# Substitutions at a nanobody interface with a DUF2845 protein

A phenylalanine on a helix, with acidic residues close by, marked the site studied on the DUF2845 domain-containing protein of Atopomonas hussainii. All structures and effects on binding came from computation, not measurement.

Target sequence: MKAIPLSLTLLAGLLMASQAHAMRCGSKLVNEGDLAFEVLERCGEPKSRDIVGYTLSYDQRREFKIEEWIYGPKSGVYYILNFEGTRLHRIETRRKQ

Starting nanobody sequence: QVQLQESGGGLVQAGGSLRLSCAASGRIDSSYIMAWFRQTPGKEREFVAAIKLSSGRTLYADSVKGRLTISRGNAKNTVSLQMNVLKPDDTAVYYCAAFPASRRSNLVYWGQGTQVTVSS

Modelled complex:
Amino acid sequence: MKAIPLSLTLLAGLLMASQAHAMRCGSKLVNEGDLAFEVLERCGEPKSRDIVGYTLSYDQRREFKIEEWIYGPKSGVYYILNFEGTRLHRIETRRKQ
Amino acid sequence: QVQLQESGGGLVQAGGSLRLSCAASGRIDSSYIMAWFRQTPGKEREFVAAIKLSSGRTLYADSVKGRLTISRGNAKNTVSLQMNVLKPDDTAVYYCAAFPASRRSNLVYWGQGTQVTVSS
Repeated sequence: MKAIPLSLTLLAGLLMASQAHAMRCGSKLVNEGDLAFEVLERCGEPKSRDIVGYTLSYDQRREFKIEEWIYGPKSGVYYILNFEGTRLHRIETRRKQ
Repeated sequence: QVQLQESGGGLVQAGGSLRLSCAASGRIDSSYIMAWFRQTPGKEREFVAAIKLSSGRTLYADSVKGRLTISRGNAKNTVSLQMNVLKPDDTAVYYCAAFPASRRSNLVYWGQGTQVTVSS
């Protein structure tokens, strides 16, 4: 039984983890952790905007909306922005087609 | 916890000026972003202006650029909104907001709001 080298597995995992997404709007960038009003000022209104769920704060005392904003296509890519409350939690991409 | 208190609202004639102030107390520091929003009946709160307390860097809504100015106040953890050349369309409840530095925090603190009414 041949063991997969640990360095190769770690390198592949690091490469996957290093693919953080940012969205460009003109000369400005939008990154995870940005505030919703900053995104609107930098990028304008999204193509669509929906409430897709609710989540609780870490201490389970407050309820936050989960919103999905879709921008694009930009160079053949749609950007799916997931907000929790007022903060951009995650940026995902999907190719057009 | 952070408490916010707005002041300076009132009735003013079109073309006039007004200065709003917001004082923050509690567990707040210079890493916070403070902002002004406004709301008219039947509409969602609208972003007006923001300032990062540590750097003084500002951001403005296009609709207010050149007329409204956010700045850090003389007192610690205080911001102001200088409002010039006021129009009836500026009539709204103005809210102060504070956002923690942590980019993972979903918290936002709001003041109770102060009414600004611009008459023709």

Residues were numbered sequentially along each chain, not by an antibody scheme. In the starting model, that phenylalanine, target F37, lay against binder F37 and F47 of the framework, A50 and L59 of CDR2, and F99 of CDR3. The CDR3 backbone hydrogen-bonded to target R87 through P100, S102 and S105. Each round was built on and compared with the working design, the best sequence up to that point.

## The CDR3 loop

Round 1 combined N106S and L107K in CDR3. Binder N106 had rested against target F64 and E84, while L107 had only grazed target R62. The predicted interface after these substitutions was more stable, and both entered the working design. S106 kept the packing and added hydrogen bonds to target H89 and the backbone of E84, whereas K107 merely brushed F64. The short hydroxyl side chain may have fitted these polar partners better than the amide, although its effect was not isolated.

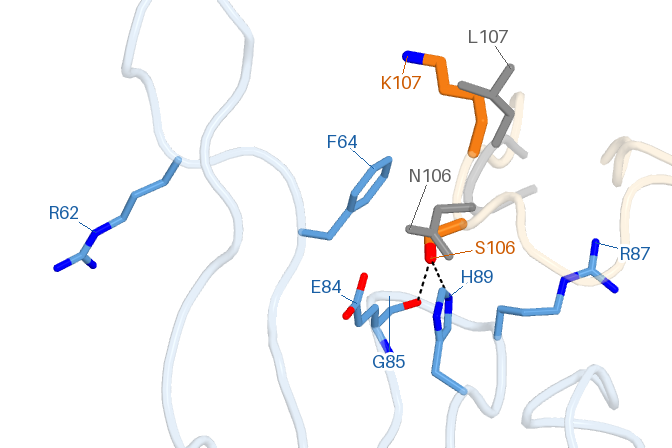
N106S and L107K, with old side chains in gray, new ones in orange, and target residues including R62, F64, E84 and H89 in blue. In every panel, a dashed line is a polar contact in that particular model; the text counts only contacts that most of the models share.

Round 2 paired R103K with S106Y. Binder R103 had formed a salt bridge with target D34, lain against G33 and hydrogen-bonded to the E32 backbone, while S106 had engaged target F64, E84 and H89. Against the target, the pair made for a far worse predicted binder and was discarded. No reliable binding pose emerged. Lysine kept the charge but lacked arginine's broad hydrogen-bonding group, and tyrosine may have been too large for the serine's place.

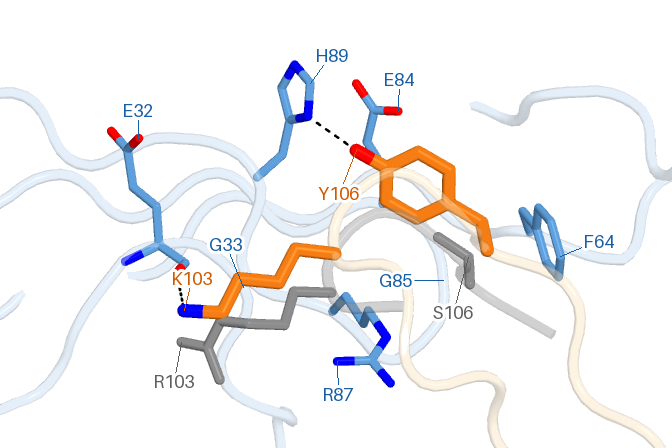
R103K and S106Y near target E32, G33, F64, E84 and H89.

Round 3 introduced S105G and K107P. The backbone of binder S105 had bonded to target R87, and K107 had lightly touched target F64. The prediction: a much worse binder, which was not kept. The variant could not be placed on the target with confidence. Because glycine loosens a backbone and proline restricts it, either could have altered the shape of the loop facing R87.

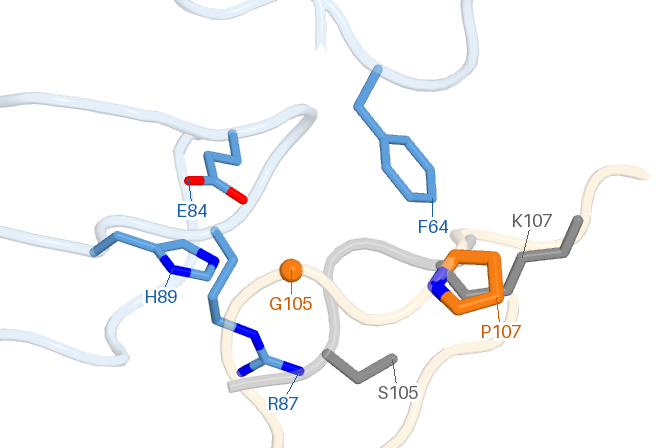
S105G and K107P, laid onto the earlier design's pose, beside target F64, E84, R87 and H89.

Round 4 turned to F99I and S102N. Binder F99 had contacted target L35, F37 and T86, and S102 had made a backbone hydrogen bond to target R87. The pair helped predicted binding and was carried forward. I99 stayed against L35 and F37 but no longer packed against T86, N102 preserved the backbone bond, and binder R103 now lay near the like charge of target R87. These contacts did not readily explain the gain, but they suggested that the hydrophobic patch did not require an aromatic ring at position 99.

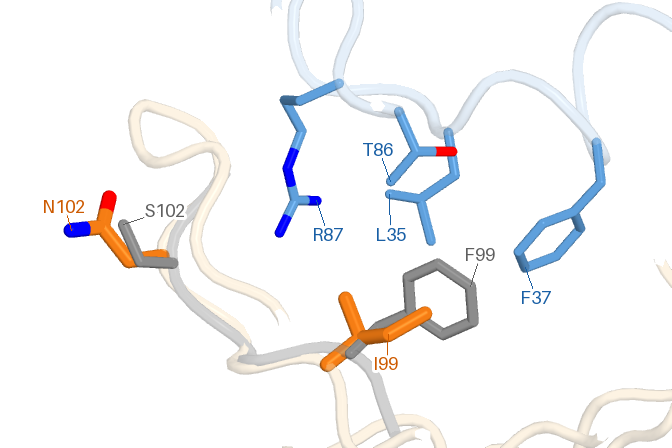
F99I and S102N with target L35, F37, T86 and R87.

Round 5 tested R104Q and V108T. In the working design, binder R104 and V108 had made only glancing contact with target H89 and T86, respectively. As for this pair, the nanobody ended up binding far worse in the prediction, and neither substitution was retained. No dependable pose was found. Such light contacts offered little explanation, though the lost charge or the added polarity may have disturbed CDR3 itself.

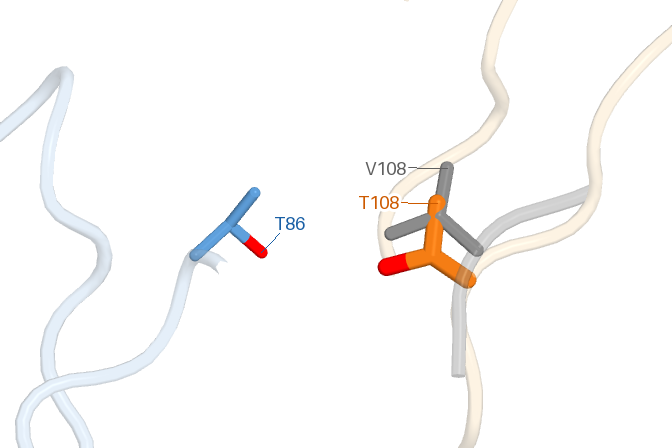
V108T beside target T86.

## The target helix and the flanks of CDR3

Round 6 combined L59F in CDR2 with I99V in CDR3. Binder L59 had lain across target F37, E38 and E41 on the helix, and I99 against target L35 and F37. The modelled interface was less stable afterward, so the working design stood. F59 reached the same helix residues, but V99 only skimmed target L35, T86 and R87. Elsewhere, binder I33 met target L35 and F37, and binder K52 formed a salt bridge with target E38. Binder F37, however, lost target F37, and S106 lost its bond to the target E84 backbone. A larger side chain at one position and a smaller one at the other may have shifted how the nanobody sat.

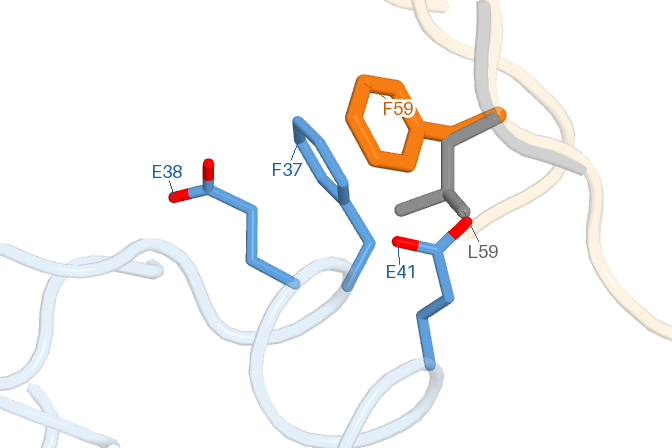
L59F with target F37, E38 and E41, the old binder laid onto the new pose.

Round 7 made N102S and K107Y. Binder N102 had bonded through its backbone to target R87, while K107 had sat at the edge of target F64. The substitutions made for a far weaker predicted binder and were dropped. The complex had no trustworthy arrangement. Since serine at 102 had been compatible with earlier poses, the bulky tyrosine was the likelier cause, although it was not tested alone.

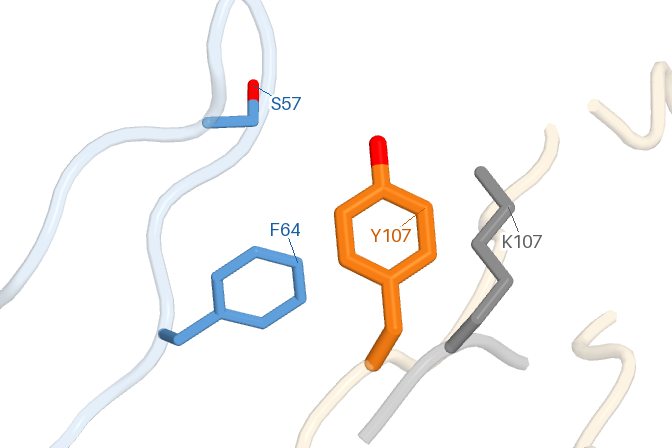
K107Y near target S57 and F64.

Round 8 joined I33F in CDR1 to S106T. Binder I33 had scarcely reached target L35, whereas S106 had packed against target F64 and E84 and bonded to H89 and the E84 backbone. The computed result: a worse binder, which was set aside. F33 settled against target L35 and F37, and binder R57 formed salt bridges with target E38 and E41 while approaching the like-charged R42. T106 kept only the E84 packing, however, and binder F37 parted from target F37. The new contacts apparently failed to make up for those lost, and threonine's extra methyl group may have displaced its hydroxyl.

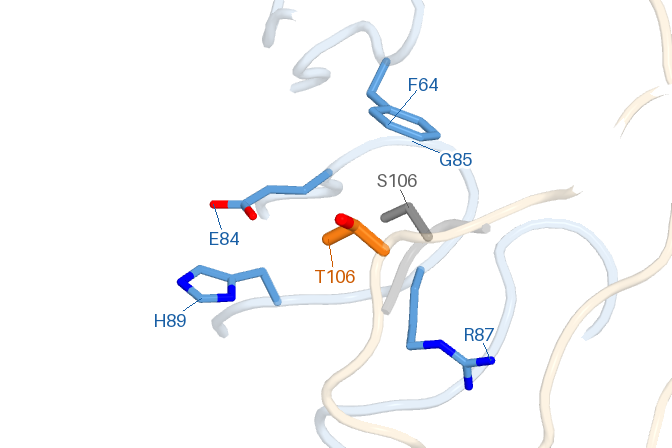
S106T among target F64, E84, G85, R87 and H89.

Round 9 concerned D29I in CDR1 and S106D. Binder D29 had made no lasting target contact, while S106 had hydrogen-bonded to target E84 and H89. The pair badly hurt predicted binding and was rejected. No convincing pose remained. A carboxylate beside target E84 could have been repelled, though a contribution from D29I could not be excluded.

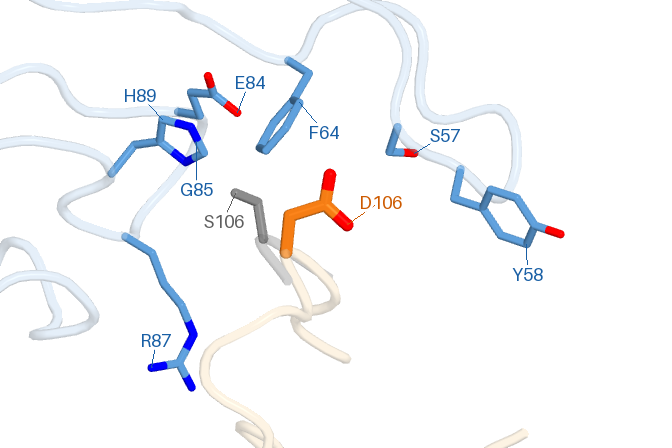
S106D with target residues including F64, E84, R87 and H89.

Round 10 brought in I99L and N102R. Binder I99 had rested on target L35 and F37, and the N102 backbone had bonded to target R87. With these substitutions, the nanobody was expected to bind far worse, and the working design was unchanged. Its placement on the target became uncertain. Arginine may have added unwelcome positive charge near R87, and leucine, though hydrophobic, may have fitted differently from the β-branched isoleucine.

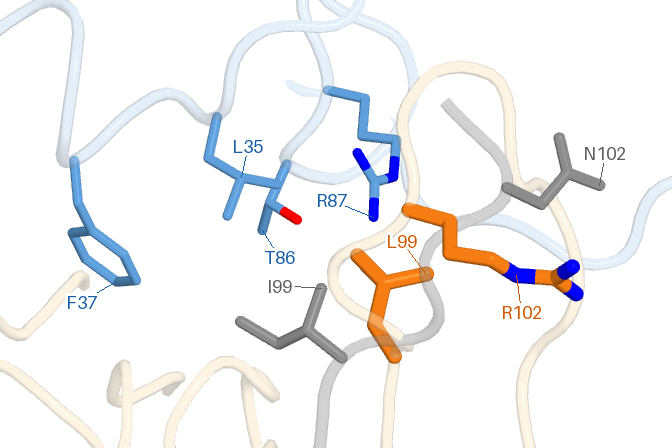
I99L and N102R beside target L35, F37, T86 and R87.

Round 11 coupled R103P with S106R. Binder R103 had held the target loop from E32 to D34 while lying near R87, and S106 had adjoined target F64, E84 and H89. The interface was predicted to be much less stable, and the pair was not adopted. No pose could be assigned reliably. Proline removed the side chain that had paired with D34, and a long arginine at 106 may have crowded its surroundings despite the nearby negative charge.

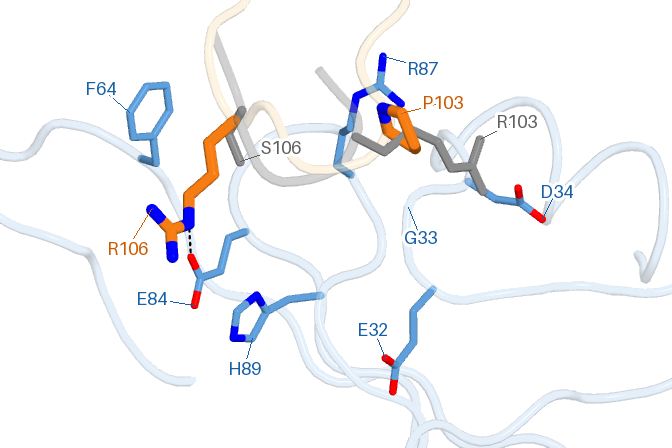
R103P and S106R near target E32, D34, F64, E84 and H89.

## CDR2 and the residues around target R87

Round 12 comprised D29S in CDR1 and L59I in CDR2. Binder D29 had lacked a steady partner on the target, and L59 had covered target F37, E38 and E41. Against the target, these substitutions made for a better predicted binder, and both joined the working design. S29 likewise made no persistent contact, and I59 met the same helix residues. The contacts therefore left the gain unexplained; a closer fit of isoleucine and the removal of a negative charge facing an acidic site were both possible.

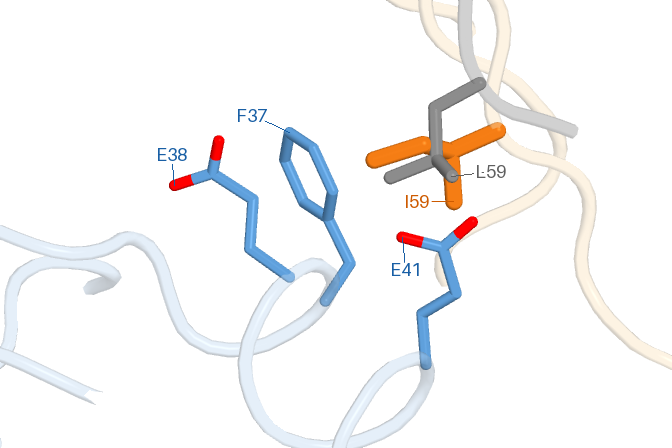
L59I against target F37, E38 and E41.

Round 13 altered adjacent CDR3 residues through S105D and S106I. The binder S105 backbone had bonded to target R87. S106 had packed against target F64 and E84 and bonded to the E84 backbone, though by now no longer to H89. The modelled outcome: a far worse binder, which was discarded. D105 retained the backbone bond and I106 the packing, but the hydrogen bond to E84 vanished, as did that between binder N102 and target R87. Packing alone seemed unable to replace these polar links.

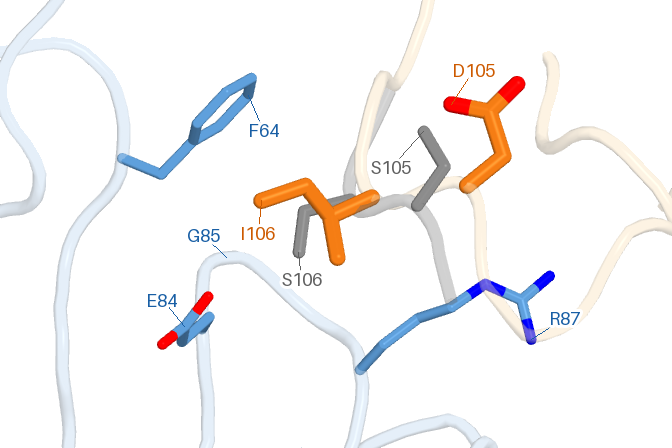
S105D and S106I with target F64, E84, G85 and R87.

Round 14 examined N102Y and S105W, at binder positions whose backbones had both bonded to target R87. The substitutions greatly weakened predicted binding and were not carried forward. The variant found no well-defined position on the target. Although backbone bonds do not involve side chains directly, large aromatic rings may have kept the loop from approaching R87.

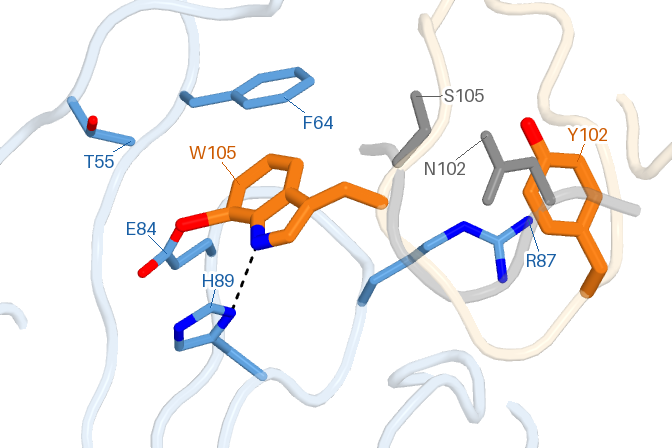
N102Y and S105W near target T55, F64, E84, R87 and H89.

Round 15 combined R57Y in CDR2 with I99E. Binder R57 had made no consistent target contact in the working design, while I99 had lain against target L35 and F37. As for this variant, its computed binding ended up far worse, and it was rejected. No credible pose was obtained. Placing a charged glutamate against a hydrophobic patch was probably costly, although the effect of R57Y was not separated from it.

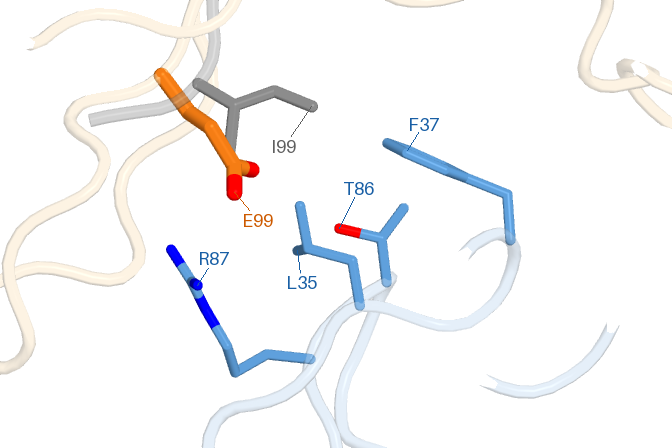
I99E, laid onto the earlier design's pose, with target L35, F37, T86 and R87.

Round 16 paired T58V in CDR2 with R103H. Binder T58 had just brushed target E41, whereas R103, lying close to target R87, had engaged E32, G33 and D34. The predicted interface was far less stable after these substitutions, and the working design was retained. The binding geometry could not be established. Histidine, shorter than arginine and mostly uncharged, was unlikely to sustain the D34 salt bridge, though T58V may also have contributed.

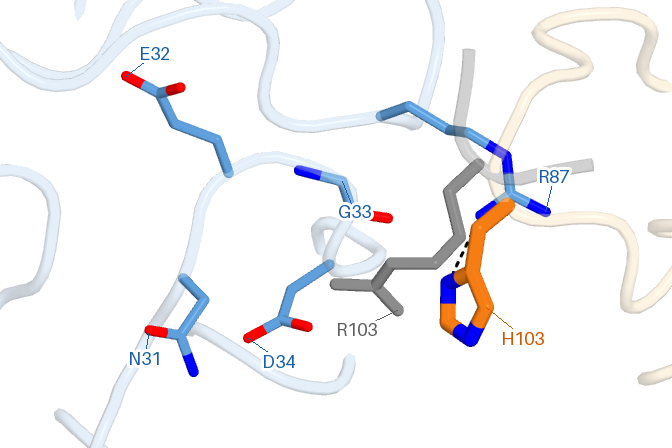
R103H beside target N31, E32, G33, D34 and R87.

## The whole interface

The best design came from round 12 and carried D29S, L59I, F99I, S102N, N106S and L107K. It was predicted to bind far better than the starting nanobody. Its interface was modelled with confidence and included a salt bridge between framework E44 and target K65.

Final nanobody sequence: QVQLQESGGGLVQAGGSLRLSCAASGRISSSYIMAWFRQTPGKEREFVAAIKLSSGRTIYADSVKGRLTISRGNAKNTVSLQMNVLKPDDTAVYYCAAIPANRRSSKVYWGQGTQVTVSS

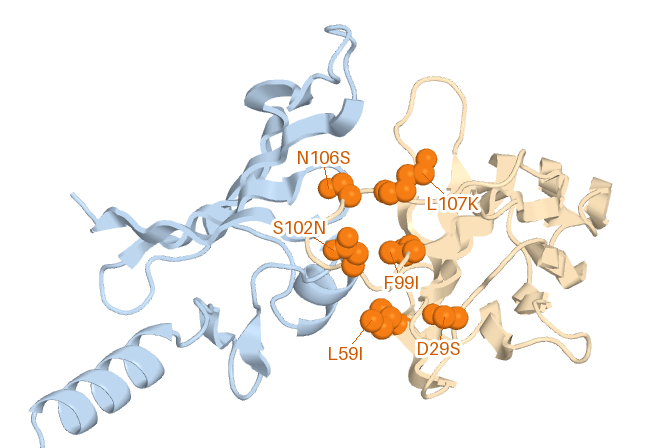
The final complex, with the target in pale blue, the binder in pale orange and side chains differing from the start as orange spheres.

Because substitutions were always made in pairs, preferences at single positions remained inferences. The predictions favored a hydrophobic surround for target F37, supplied by binder F37, F47 and A50 together with isoleucines at 59 and 99. In CDR3 they favored backbone hydrogen bonds from positions 100, 102 and 105 to target R87, with compact polar side chains at 102 and 105. They also favored arginine at 103, spanning target E32 to D34, and serine at 106, fitting against target F64 while bonding to the E84 backbone.

The predictions disfavored variants that replaced binder R103, put anything larger than serine at 106, introduced bulk at 102 or 105, placed a charge at 99, or added glycine or proline to this stretch of CDR3. Even lightly contacting loop positions could not be assumed free to vary, and new salt bridges to the target helix brought no net predicted benefit when the packing around target F37 and the bond to E84 were disturbed.